Stepwise changes to a nanobody against a Helicobacter pylori protein

The target is a Panacea domain-containing protein from Helicobacter pylori.

Target sequence: MKALDAAKILINLSLDNQKPITNLKLQKMLYIAQAESDSKLIKEDFQAWDYGPVIPDVYRNFCINGSTPITKREEIPNNKYRII

Starting nanobody, numbered sequentially rather than by an antibody scheme: QVQLVESGGGSVQAGGSLRLSCAASGYDLGEMAFAWFRQAPGKGDERVAVILPVLGVTNYADSVKGRFTISQDNAKNTVYLQMNSLKPEDTALYYCASRDFDDGSRDYDNWGQGTQVTVSS

Predicted starting complex, target first:
């Protein structure tokens, strides 16, 4: 799947749990999900940044939040991903 | 707190099948991965299967790929491991685990007590 779509799913999960996450935490969660999938889940490559592995397009999409938690719910096309 | 209780273990002849269940209570939407591990005598732990329910992903160890299937029933808060074509080498204590990565940890932080699977030749 695209990294941004996985990111939006994780953001919405964090909001459903009432535990909003920062952009940096989102990157760590994406990295864990990729590792658990044996590097098969996410199409884009991680880059090594000073704070750890990052997908630049995802980071840029949410960088307006700075270091504060992401509170805006994302729109995800339901027909694009199966949740079973 | 998520609590995990395994069931479905037992003895079976080689070539047989078993279905393990991992009943989760106190299910937290922050839990992202559920896994089955096994520990055979004299060996370290092996993660045999993982499911990422929110992302719809499953992954398997090469040693069980094509024979084992991990699945989830959200209505029952239960994760299953269907084990087919069992071999004596599959004899182990099987246990499920879950992880919440809200704190950035890579470690599994909830563990069941395990259920014994014994495969006789």
């Amino acid at each position: 799947m695209k990294a941004l779509d996985a990111a939006k799913i994780l953001i919405n999960l964090s909001l459903d749990n009432q535990k909003p996450i920062t952009n940096l935490k989102l990157q760590k969660m994406l990295y864990i999900a990729q590792a658990e999938s044996d590097s098969k889940l996410i199409k884009e490559d991680f880059q090594a940044w000073d704070y750890g592995p990052v997908i630049p397009d995802v980071y840029r999409n949410f960088c307006i939040n700075g270091s504060t938690p992401i509170t805006k719910r994302e729109e995800i096309p339901n027909n694009k991903y199966r949740i079973i | 707190q998520v609590q995990l209780v395994e069931s479905g273990g037992g003895s079976v002849q080689a070539g047989g099948s078993l279905r393990l269940s991992c009943a989760a209570s106190g299910y937290d939407l922050g839990e992202m991965a559920f896994a089955w591990f096994r520990q055979a005598p004299g060996k370290g732990d092996e993660r045999v299967a993982v499911i990422l329910p929110v992302l719809g992903v499953t992954n398997y160890a090469d040693s069980v790929k094509g024979r084992f299937t991990i699945s989830q029933d959200n209505a029952k808060n239960t994760v299953y491991l269907q084990m087919n074509s069992l071999k004596p080498e599959d004899t182990a204590l099987y246990y499920c685990a879950s992880r919440d990565f809200d704190d950035g940890s890579r470690d599994y932080d909830n563990w069941g007590q395990g259920t014994q699977v014994t495969v006789s030749s």

All structures and effects described here come from prediction, not measurement, and real binding may differ.

The first mutant is L55V/Y108F. In the starting nanobody, the initial parent, L55 of CDR2 rests against the target's A6, I9 and L41, and Y108 of CDR3 hydrogen bonds to the target's E36. The mutant is a poorer predicted binder and has no reliable placement on the target. Valine shortens the reach into a hydrophobic patch, and phenylalanine lacks the hydrogen-bonding hydroxyl, so either loss could be responsible.

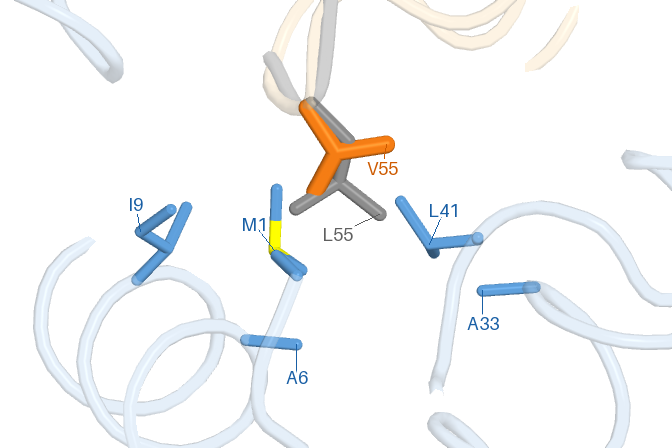
L55V near target M1, A6, I9, A33 and L41, with the old side chain gray, the new one orange and target residues blue. Here and below, any dashes link polar atoms that lie close in one sampled model; some don't hold up in repeat predictions, and the text doesn't count them.

L29I/F101L alters CDR1, where L29 has a backbone hydrogen bond to target N17, and CDR3, where F101 lies against target L10 and M29. Predicted binding is about the same, so the parent is kept. I29 only grazes target L13 and N17, L101 meets target I32, and the nanobody's N59 gains a hydrogen bond to target D38. These gains and losses may cancel.

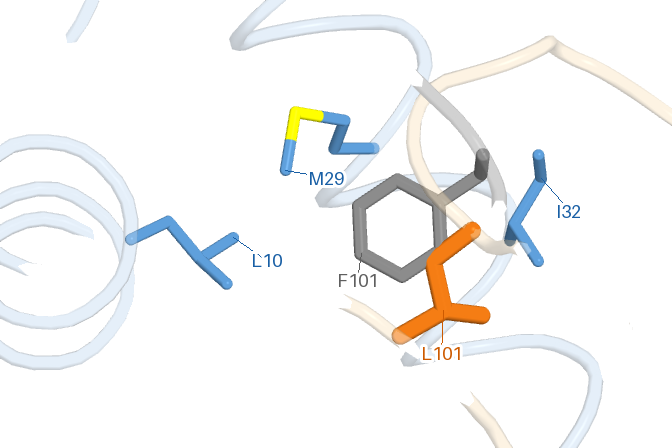
F101L beside target L10, M29 and I32.

L52F enlarges a CDR2 residue that sits against A33 and E36 on a target helix. The change is computed to be unfavorable, and the position of the nanobody becomes uncertain. A rigid aromatic ring may be too bulky for the space that leucine fills.

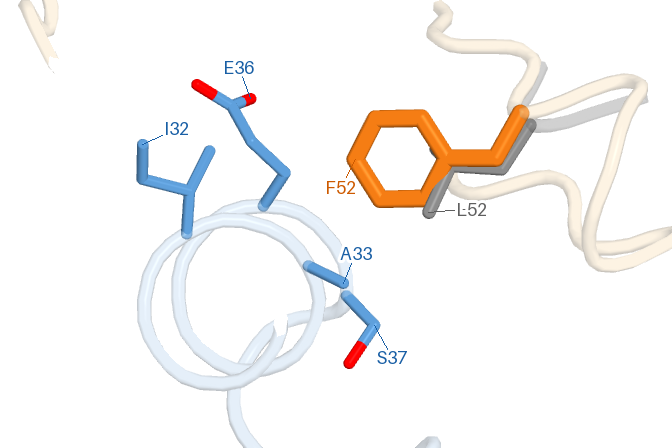
L52F among target I32, A33, E36 and S37.

D103S replaces a CDR3 aspartate that just brushes target K25. The computed effect is neutral, and the change is not kept. Serine makes no lasting contact, while the bond from nanobody N59 to target D38 appears again. The aspartate's charge seems to contribute little, despite the nearby lysine.

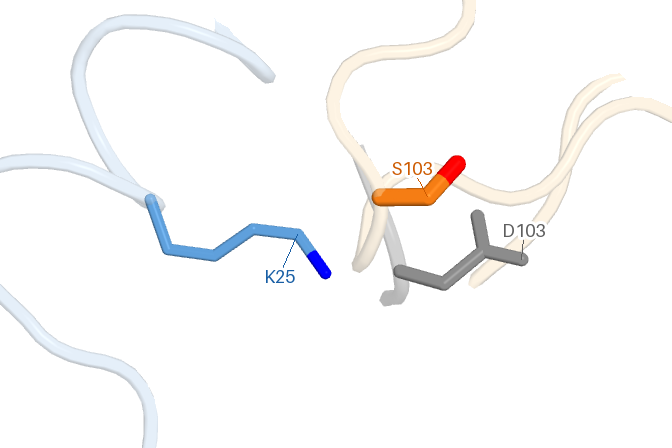
D103S near target K25.

L52S puts a small polar residue in place of the leucine that covers target A33 and E36. This mutant is a far poorer predicted binder, with no dependable docked structure. Serine probably leaves a gap where nonpolar atoms meet in the parent. Together with L52F, this suggests that the site needs a hydrophobic side chain of about leucine's size.

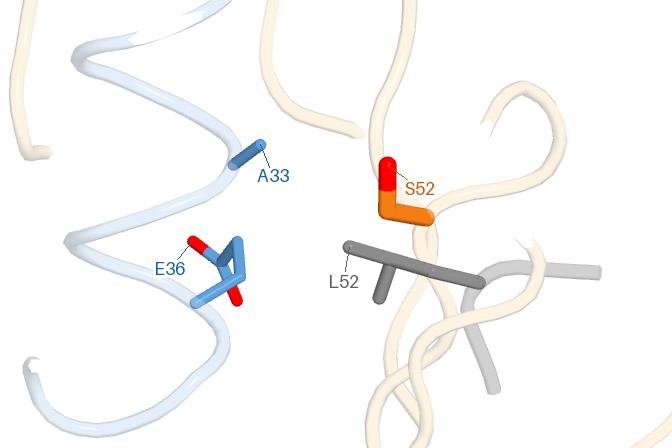
L52S next to target A33 and E36.

In N59L/F101I, the residues replaced are a CDR2 asparagine that hydrogen bonds to the backbone of target E36 and the phenylalanine on target L10 and M29. The pair is computed to be unfavorable, and the complex cannot be modelled with confidence. Leucine's side chain cannot form the asparagine's bond, and isoleucine has a different shape from the ring, but their effects cannot be separated.

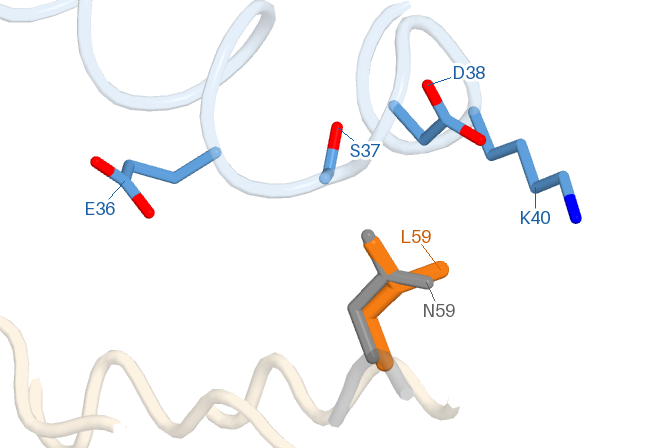
N59L alongside target E36, S37, D38 and K40.

R106Q removes a positive charge from a CDR3 position with no persistent target contact. The mutant is neither a better nor a poorer predicted binder, and the parent stays. Glutamine also stays clear of the target, which likely explains the tolerance. The bond from nanobody N59 to target D38 recurs, again without evident benefit.

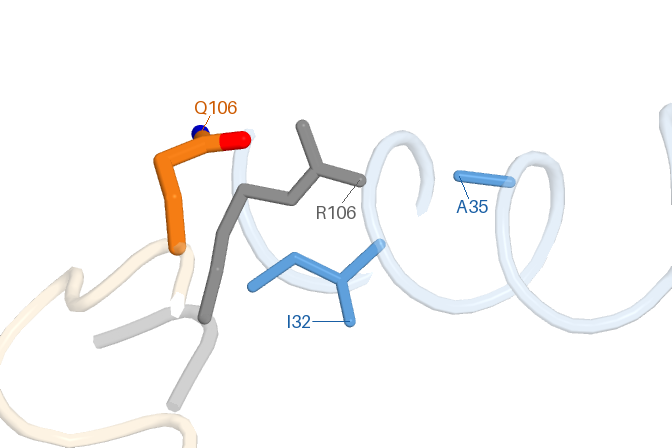
R106Q with target I32 and A35.

L29N makes a polar residue of the CDR1 leucine whose backbone bonds to target N17. Predicted binding hardly moves, and leucine is retained. N29 has only a glancing contact with target L13. With the L29I/F101L result, this suggests that neither the leucine side chain nor that backbone bond is essential.

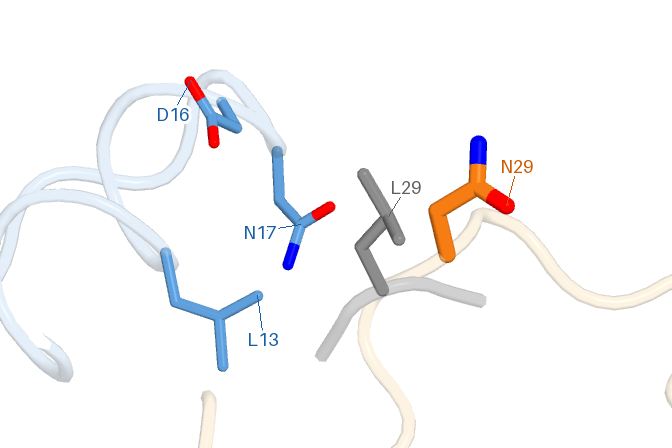
L29N near target L13, D16 and N17.

V50A/D103P changes two residues with marginal contacts, V50 of CDR2 with target E36 and D103 with target K25. The result is a poorer predicted binder that finds no well-defined position. Since serine is tolerated at 103, losing the charge is an unlikely cause. Proline may distort CDR3, or alanine may give CDR2 less support.

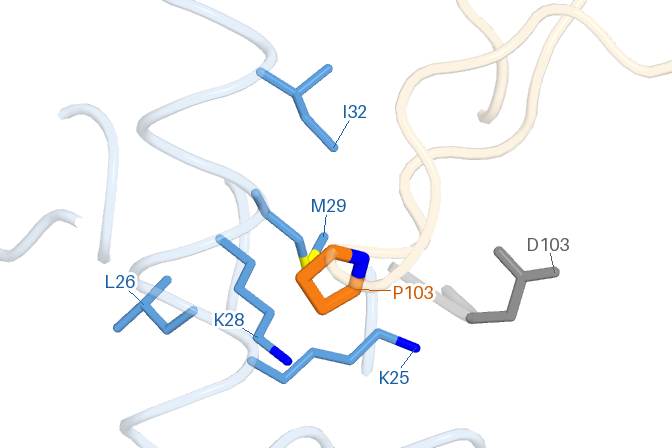
D103P laid onto the parent's pose, with target K25, L26, K28, M29 and I32.

L55F places an aromatic ring where leucine touches target A6, I9 and L41. This change is computed to be favorable, and the mutant becomes the parent. F55 keeps those contacts and also reaches target M1 and L10. The patch appears broad enough to reward a larger nonpolar surface, whereas the same substitution at nanobody position 52 is unfavorable in the prediction.

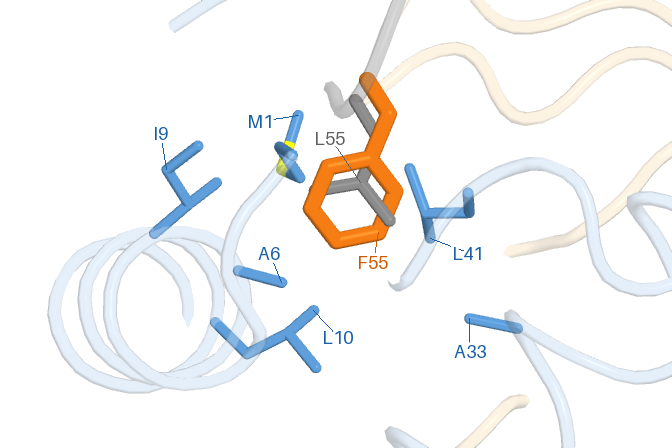
L55F among target M1, A6, I9, L10, A33 and L41.

F55I/G56N replaces that ring, which spans target M1, A6, I9, L10 and L41, along with the adjacent glycine, which has no regular contact. The mutant is a much poorer predicted binder, and its placement is unreliable. Isoleucine, like valine, is smaller and branches close to the backbone, so it may cover the patch badly. Losing glycine's flexibility could also strain the loop.

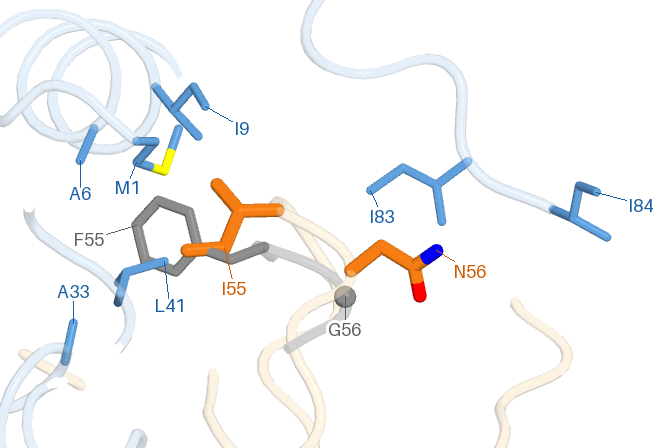
F55I/G56N with target M1, A6, I9, A33, L41, I83 and I84.

V54I adds a carbon to a CDR2 residue that leans on target L13. The prediction is essentially unchanged, so valine stays. I54 touches target I9 as well as L13, which shows that an added contact need not improve a design.

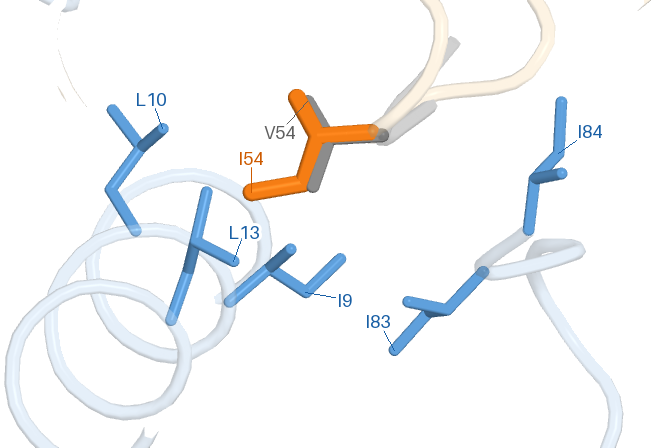
V54I beside target I9, L10, L13, I83 and I84.

V57S/F101L follows. In the current parent, V57 of CDR2 contacts target S37, and F101 contacts target M29 and I32. The mutant is a better predicted binder and takes over as parent. S57 only skims target S37 and L41, and L101 lightly touches target M29, I32 and A33, so the contacts do not explain the gain. Smaller side chains might let the loops settle more easily, but neither change is tested alone.

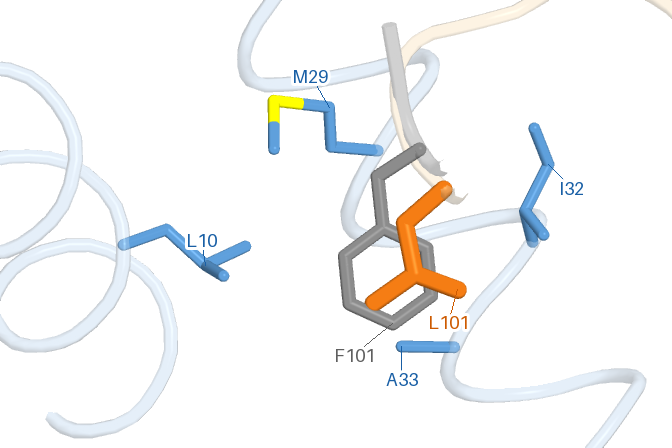
F101L near target L10, M29, I32 and A33.

D28T/G104D removes an aspartate from CDR1, where it grazes target N17, and adds one to CDR3, where glycine has no stable contact. The combination is computed to be favorable, and both changes are carried forward. T28 still just reaches target N17, while D104 forms a salt bridge with target K28. That charge pair is a plausible reason, although a contribution from D28T cannot be excluded.

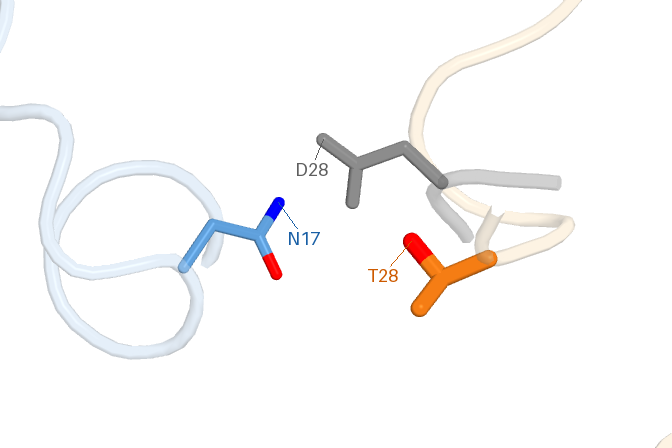
D28T next to target N17.

G30L adds a side chain at a CDR1 glycine in faint contact with target L13 and I84. It is computed to make little difference and is not adopted. L30 lies against target L13 and I83, and the nanobody's V50 and N59 gain packing against target E36 and D38, respectively. As with V54I, extra hydrophobic contact around target L13 seems to bring little.

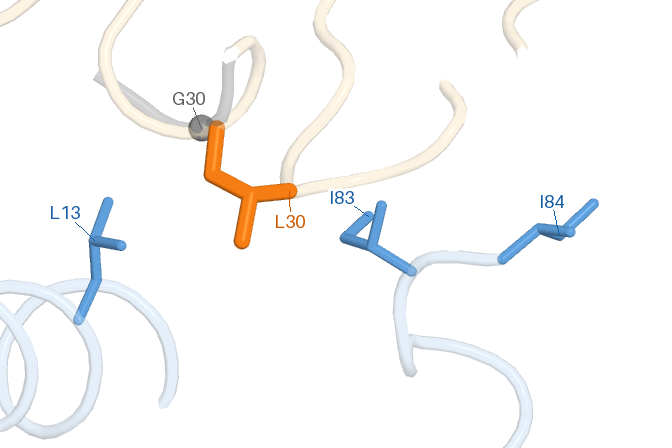
G30L with target L13, I83 and I84.

D100R reverses the charge of a CDR3 residue that has no consistent target contact. A better predicted binder results, and it becomes the parent. R100 lies near target K19, and the nanobody's D107 now lies near target E36. Both pairings bring like charges together, so they do not account for the improvement. An effect on the shape of CDR3 is possible but unproven.

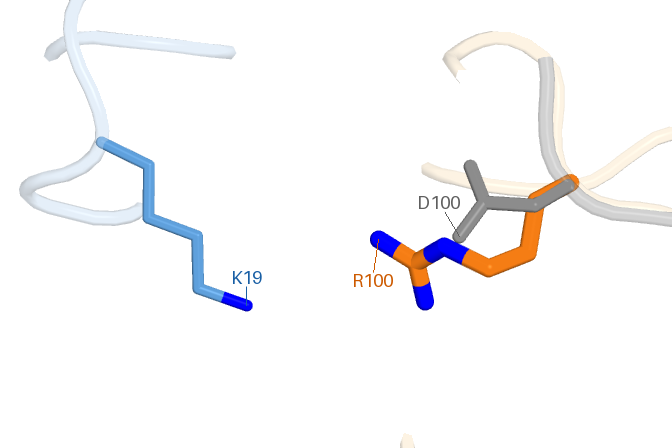
D100R near target K19.

The best design overall carries D28T/L55F/V57S/D100R/F101L/G104D. It is a far better predicted binder than the starting nanobody, and its interface is modelled with confidence.

Final sequence: QVQLVESGGGSVQAGGSLRLSCAASGYTLGEMAFAWFRQAPGKGDERVAVILPVFGSTNYADSVKGRFTISQDNAKNTVYLQMNSLKPEDTALYYCASRRLDDDSRDYDNWGQGTQVTVSS

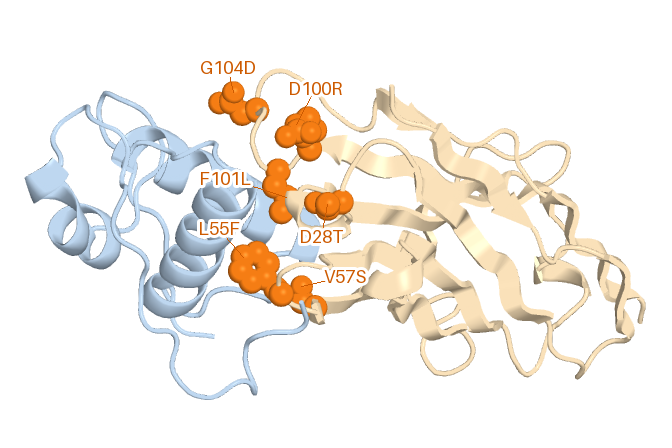
The whole final complex, with the target pale blue, the nanobody pale orange and side chains that differ from the start as orange spheres.

The predictions favor a binder with well-fitted hydrophobic residues in CDR2: phenylalanine at 55 for the target patch of M1, A6, I9, L10 and L41, leucine at 52 against target A33, E36 and S37, and valine or isoleucine at 54 on target L13.

They also favor keeping polar partners around target E36. In the final model, the nanobody's framework R47 and CDR3 R99 form salt bridges with it, Y108 hydrogen bonds to it, and N59 bonds to its backbone, though none of these is tested alone. An aspartate at nanobody position 104 suits target K28, and the nanobody's E31 and the backbone of its D102 add hydrogen bonds to target N17 and K25, respectively.

The predictions most clearly argue against a bulky aromatic or small polar residue at nanobody position 52. With less certainty, because the changes come in pairs, they disfavor valine or isoleucine at 55, removing the hydrogen-bonding groups at 59 or 108, and replacing G56 or placing proline at 103. Added bulk near target L13 brings no clear computed gain.